# Mutating a minibinder against an HPt domain-containing protein

The target was an HPt domain-containing protein from Cytophagales: MYQLISPQTIIQYFGDDDEEMLREMIQIIIDTNLHDLKQLKQYYDNEEYAVIKKKCHKAKPSMSYVGAMKTRKLLEEIEGNLENSFDTYQELLRQIDIIEQELKNFLKSI

The starting binder was: MSAEEIRRIARRAYRRLLKIARRVRDDEDGREILRGLAELFAEFLLREMRKEGDPEEVKEYVREAEKLMRAIREILRE

Here is the predicted structure of the unmutated complex.
Amino acid sequence: MYQLISPQTIIQYFGDDDEEMLREMIQIIIDTNLHDLKQLKQYYDNEEYAVIKKKCHKAKPSMSYVGAMKTRKLLEEIEGNLENSFDTYQELLRQIDIIEQELKNFLKSI
Amino acid sequence: MSAEEIRRIARRAYRRLLKIARRVRDDEDGREILRGLAELFAEFLLREMRKEGDPEEVKEYVREAEKLMRAIREILRE
Repeated sequence: MYQLISPQTIIQYFGDDDEEMLREMIQIIIDTNLHDLKQLKQYYDNEEYAVIKKKCHKAKPSMSYVGAMKTRKLLEEIEGNLENSFDTYQELLRQIDIIEQELKNFLKSI
Repeated sequence: MSAEEIRRIARRAYRRLLKIARRVRDDEDGREILRGLAELFAEFLLREMRKEGDPEEVKEYVREAEKLMRAIREILRE
């Protein structure tokens, strides 16, 4: 049912006994990491690779928390070759759109 | 989000993160995830507090958040 995230991983680390706090934590990931990752094109255009690296680095623990290990791998690839990473970034954008939808679906299911 | 709501969310979240830290302190993967989530949470709420609070409220929040982050790190590092 879920292609990129793992509800099992989310529940494993955070638990399922406080649904309201779980919703808030996931919403913060959507509103910070996923939002920031959608906004990197301007930094590619301006060759501000340090900002791109920082945003990708900060998102890796959140991707692990939600079980999105394929997406975490893309973040590592971008960090490892910043100047040649725009094609990888375009794939990252597709995956974070899916992750956001899957997280929203997960929030509806609980 | 109001400064009061930010503080309420912060207290609940940090208490939850402390509980998780005690549970995962011997799980290296869990420790890395929790450390990252705690930093993300702290940065998000500080950003929101700076938008909504006056300078004194922000200063008080920073001090409180730093204490809680130290507590989490001590649990994770021993």

Every structure here was predicted, and every effect on binding comes from a calculation rather than an experiment.

## Contacts on both binder helices

Round 1 combined Arg16Lys and Ile33Leu. On the binder's first helix, Arg16 had engaged target Phe14, Asp17 and Met21; on the second, Ile33 had rested against target Tyr13, Ser64 and Tyr65. Predicted affinity fell. Lys16 traded target Met21 for Met25, and Leu33 traded Tyr13 for Pro61. Either change in shape could have loosened the fit.

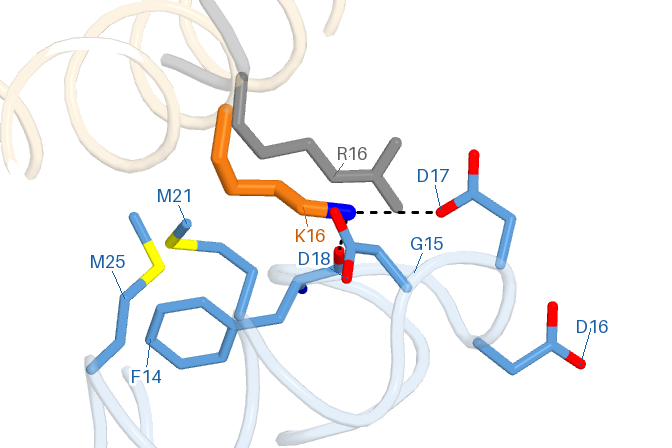
Arg16Lys near target Phe14, Asp17 and Met21, with the old side chain gray, the new one orange and target residues blue. The close-ups each come from a single predicted structure, whose polar contacts are dashed; a bond that most other predictions lack is treated as absent in the text.

Round 2 tried Leu40Ala, at a second-helix leucine lying against target Ile28, Ile29 and Asn33. The modelled interface deteriorated. Alanine hardly reached the target, so this hydrophobic patch probably needed a larger side chain.

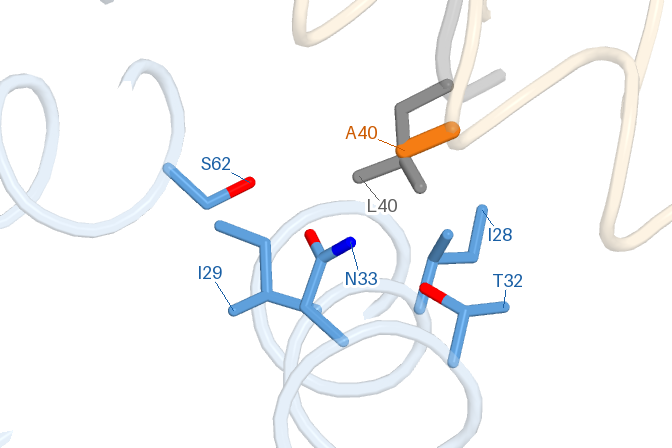
Leu40Ala beside target Ile28, Ile29 and Asn33.

Round 3 paired Asp27Ile, in the binder's loop, with Glu43Arg. Asp27 had grazed target Tyr13, while Glu43 had formed a salt bridge with target Lys58. Predicted affinity fell sharply. The pose moved, Ile27 found no lasting partner, and Arg43 met target Ile28 and Thr32. Reversing the charge near a lysine may have contributed.

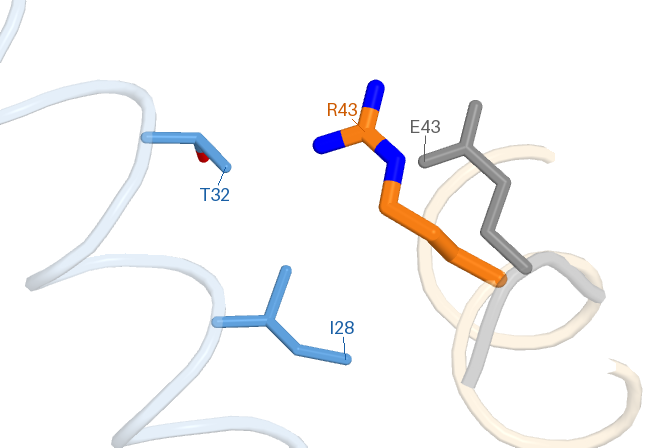
Glu43Arg near target Ile28 and Thr32, with the old binder laid onto the new pose.

In round 4, Leu40Met and Glu43Leu replaced the leucine on the target's Ile28 patch and the glutamate paired with its Lys58. The modelled interface deteriorated badly. In a shifted pose, Met40 spread toward target Met25 and Tyr65, and Leu43 touched Ile28. Perhaps the added hydrophobic contact could not repay the lost salt bridge.

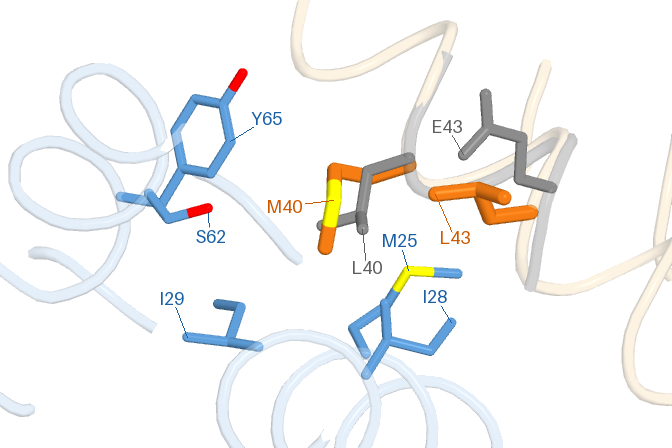
Leu40Met and Glu43Leu near target Met25, Ile28 and Tyr65, with the old binder laid onto the new pose.

Round 5 moved along that helix with Phe44Met and Arg47Glu. Phe44 had covered target Ile28 and Thr32, and Arg47 had brushed Thr32. There was a large fall in predicted affinity. Met44 kept the same partners, while Glu47 had none. Losing the ring, or placing an acid near target Asp31, might explain it.

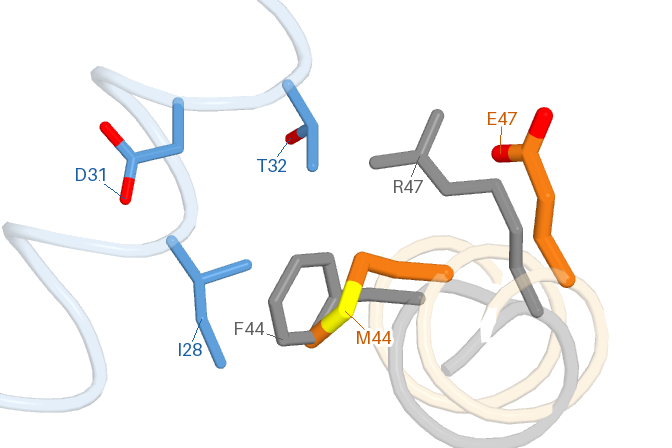
Phe44Met and Arg47Glu near target Ile28, Asp31 and Thr32.

## Around the target's acidic and aromatic residues

Round 6 made Arg12Lys, where the binder's first helix formed salt bridges with target Asp18 and Glu20. Predicted affinity held steady. Lysine kept both bridges, suggesting that either positive side chain would serve.

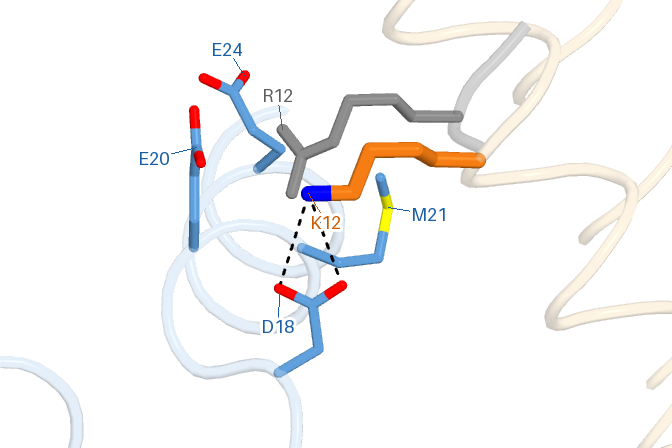
Arg12Lys beside target Asp18, Glu20 and Met21.

Round 7 tested Gly36Gln, at a second-helix glycine just touching target Pro61. The modelled interface deteriorated severely. Glutamine lay against Pro61 and hydrogen-bonded to target His57, but binder residues 20, 33 and 40 each lost a hydrophobic contact. So you can gain a hydrogen bond and still lose overall, here probably because the side chain crowded a close approach.

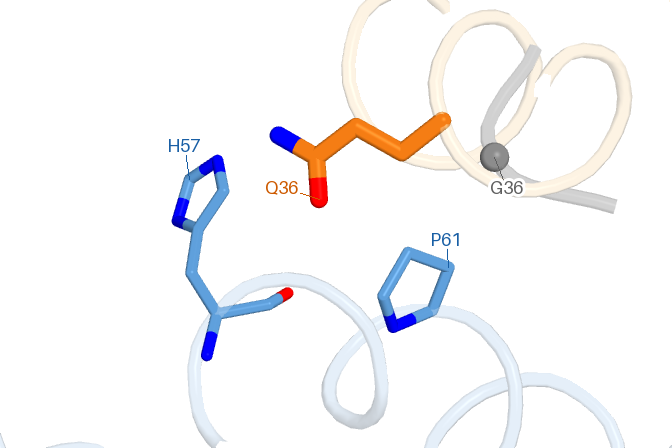
Gly36Gln against target His57 and Pro61.

Round 8 brought Arg23Val and Asp29Glu. Both original residues had skimmed target Tyr13, and Arg23 also Phe14. The modelled interface was essentially unchanged. Val23 made no lasting contact and Glu29 remained marginal, so little seemed to be at stake.

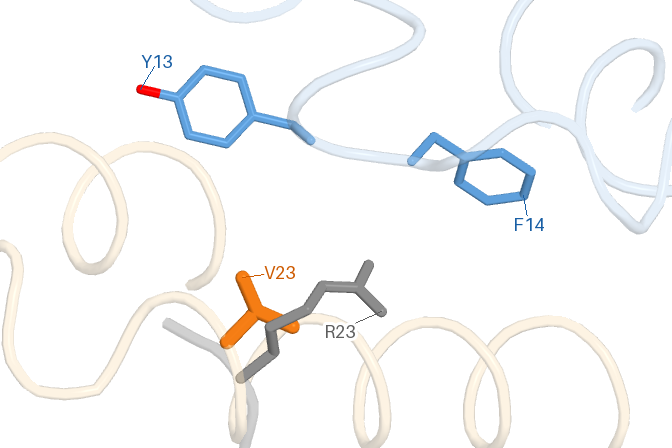
Arg23Val near target Tyr13 and Phe14.

Round 9 joined Gly36Trp, at the glycine facing target Pro61, with Phe44Asp, at the ring covering target Ile28 and Thr32. Predicted affinity fell steeply. The binder could not be placed reliably, so the new contacts were unknown. Bulk in a tight space and charge on a hydrophobic patch were both plausible causes.

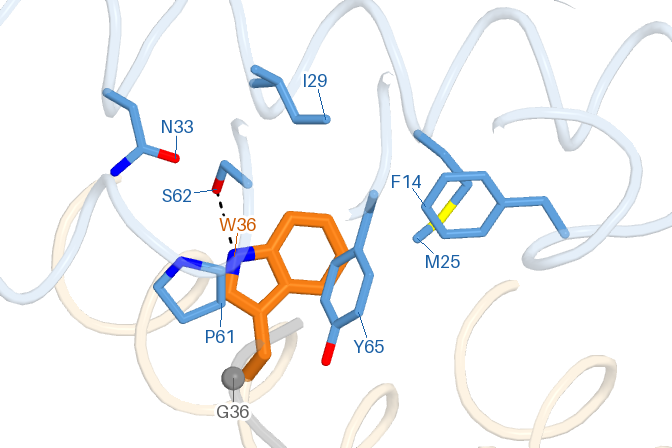
Gly36Trp with target Pro61, Ser62 and Tyr65.

Round 10 combined Ile20Val and Phe44Tyr. Binder Ile20 had leaned on target Phe14, and Phe44 on Ile28 and Thr32. The modelled interface improved, and this design became the baseline. Val20 only grazed target Tyr13, Tyr44 stayed on Ile28, and binder Leu17 and Leu37 now reached Phe14. The smaller valine may have let its neighbours settle in, though neither mutation was tested alone.

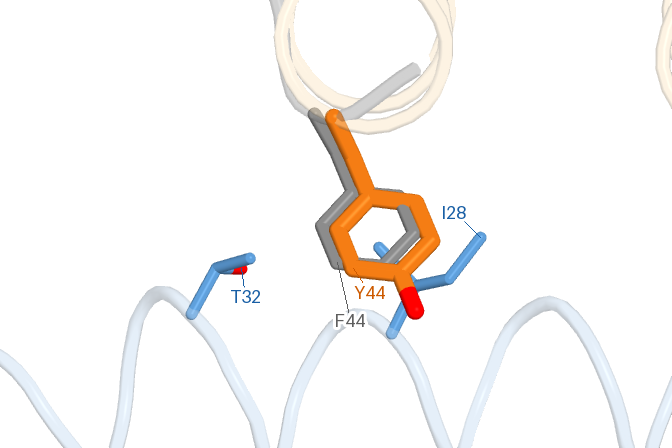
Phe44Tyr beside target Ile28 and Thr32.

Round 11 tried Arg23Ile and Ile33Met. In the new baseline, Arg23 had hydrogen-bonded to the backbone of target Tyr13, and Ile33 had touched Tyr13, Ser64 and Tyr65. Predicted affinity stayed about level. Ile23 lost its contact, while Met33 kept isoleucine's partners, perhaps through its flexibility.

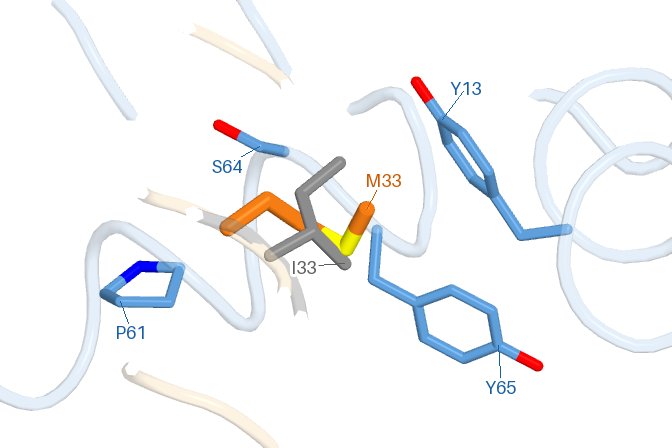
Ile33Met among target Tyr13, Ser64 and Tyr65.

## The hydrophobic centre and its rim

In round 12, Arg12Asn and Leu40Asn replaced the arginine bridging target Asp18 and Glu20 and the leucine on the Ile28 patch. Predicted affinity fell. Asn12 lost touch with the target, and Asn40 hydrogen-bonded to the backbone of target Lys58. That bond was probably a poor exchange for salt bridges and hydrophobic packing.

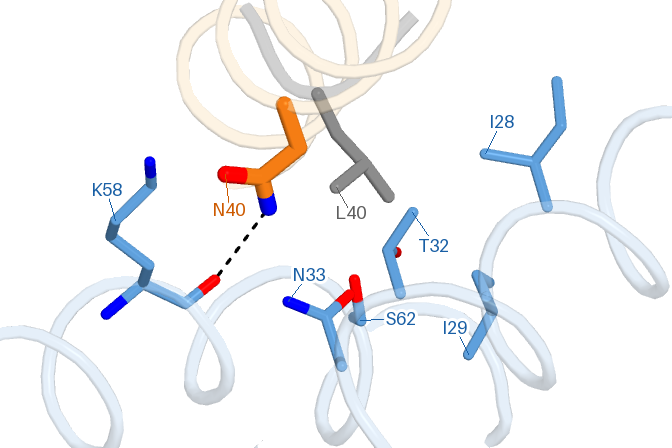
Leu40Asn near target Ile28, Ile29 and Lys58.

Round 13 made Glu32Ala and Leu37Gln on the second helix. Glu32 had paired with target Arg72, while Leu37 had sat among target Phe14, Met25 and Tyr65. The modelled interface deteriorated. Ala32 gave up the salt bridge; Gln37 kept leucine's neighbours and hydrogen-bonded to target Ser62. The missing charge or the cost of burying an amide could have been responsible.

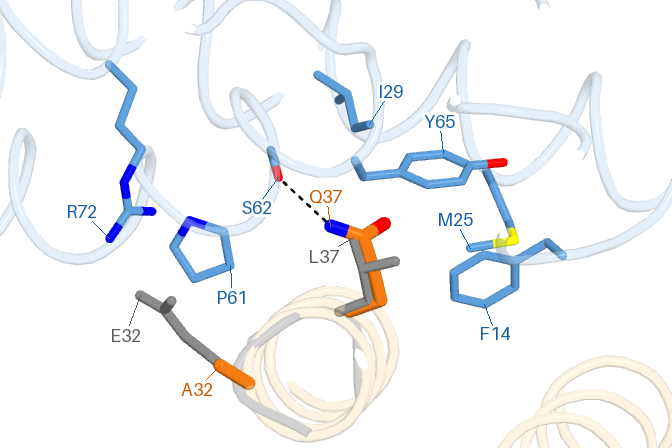
Leu37Gln and Glu32Ala near target Phe14, Met25, Ser62, Tyr65 and Arg72.

Round 14 paired Arg12Lys with Ile33Leu, at the binder residues facing target Asp18 and Glu20, and target Tyr13, Ser64 and Tyr65, respectively. Down went predicted affinity, by a wide margin. Both kept those partners, but binder Leu37 lost target Met25, and binder Phe41 lost Met21. Since Lys12 alone had been neutral on the earlier baseline, leucine's different branching was the likelier cause.

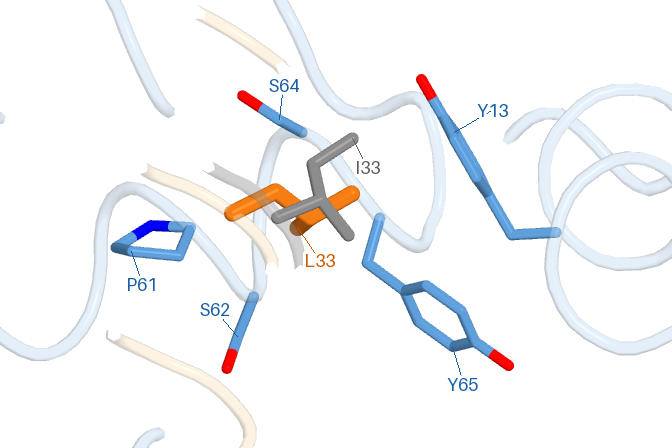
Ile33Leu among target Tyr13, Pro61, Ser64 and Tyr65.

Round 15 tested Ile9Lys, at a first-helix residue that scarcely reached target Glu24. Predicted affinity rose, and the mutation joined the baseline. Lys9 formed a salt bridge with Glu24, while nearby contacts rearranged. A long, positive side chain evidently suited this acidic edge.

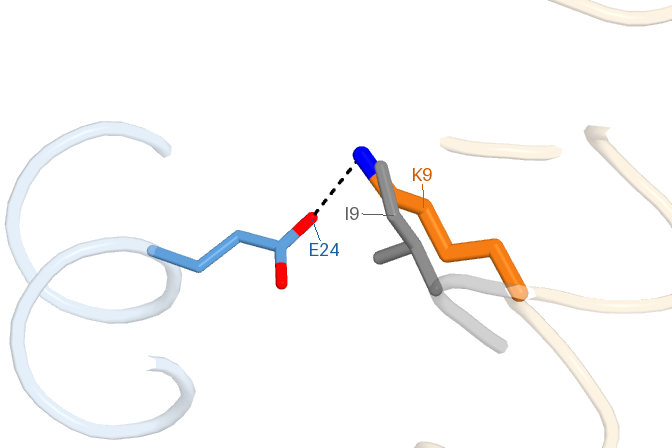
Ile9Lys beside target Glu24.

Round 16 combined Arg12Thr and Leu37Ile. By now binder Arg12 only brushed target Glu20, while Leu37 still touched target Phe14, Met25 and Tyr65. The modelled interface deteriorated. Thr12 had no lasting contact, and Ile37 lost Tyr65. Altered branching may have spoiled the fit, although the lost positive charge could also have mattered.

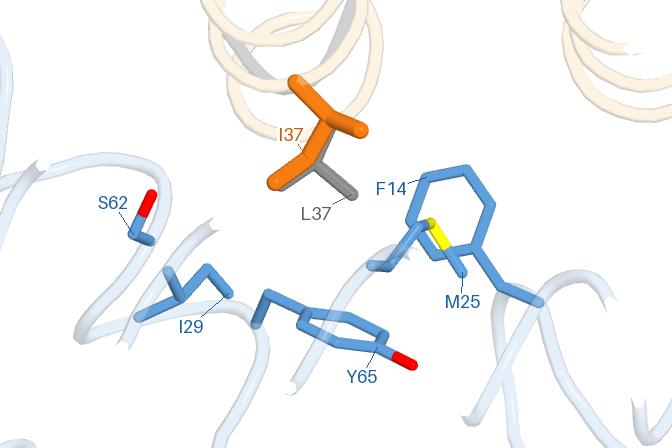
Leu37Ile near target Phe14, Met25 and Tyr65.

Round 17 introduced Arg23Met and Glu48His. Binder Arg23 had hydrogen-bonded to the backbone of target Gln12 and Tyr13; Glu48 had no steady partner. The modelled interface improved, and both mutations were kept. In a shifted pose, Met23 lay against Gln12 and Tyr13, His48 hydrogen-bonded to target Glu20 and Glu24, and binder Lys9 switched to Asp18 and Glu20. Removing an acid near this acidic patch may have helped, but the credit could not be divided.

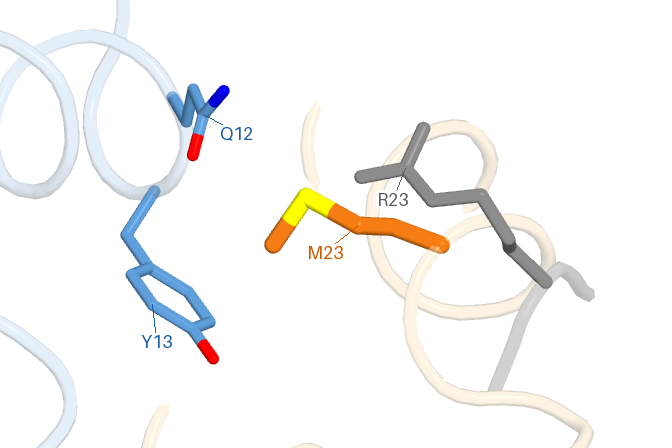
Arg23Met beside target Gln12 and Tyr13, with the old binder laid onto the new pose.

## What the target wants

The best design carried Ile9Lys, Ile20Val, Arg23Met, Phe44Tyr and Glu48His. Its interface was confidently modelled, and its predicted affinity was far above the starting binder's.

Its sequence was: MSAEEIRRKARRAYRRLLKVARMVRDDEDGREILRGLAELFAEYLLRHMRKEGDPEEVKEYVREAEKLMRAIREILRE

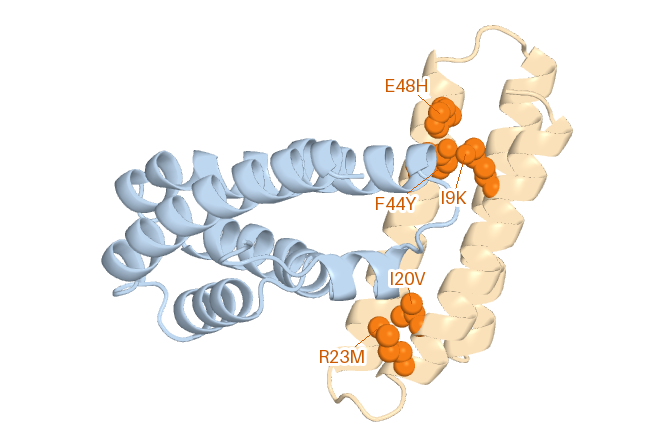
The final complex, with the target pale blue, the binder pale orange and side chains that differ from the start as orange spheres.

So what did the predictions favor? At the centre, they favored well-fitted hydrophobic side chains: binder Ile33, Leu37, Leu40 and Phe41, over target Tyr13, Phe14, Met21, Met25, Ile28, Ile29 and Tyr65. Binder Val20 and Met23 extended that cover at Tyr13, and Gly36 apparently left room for a close approach.

Around the centre, they favored complementary charges and hydrogen bonds. Binder Lys9 and Arg12 met the target's acidic stretch from Asp17 to Glu20, while Tyr44 and His48 hydrogen-bonded to Glu20. Binder Asp29 and Glu32 paired with target Arg72, Glu39 with Lys58, and Arg47 with Asp31.

The predictions argued against enlarging binder position 36 or shrinking position 40. With less certainty, because the mutations came in pairs, they also disfavored leucine at 33, isoleucine at 37, polar residues at 37 or 40, and giving up the positive charge at 12, the glutamate at 43 or the aromatic ring at 44.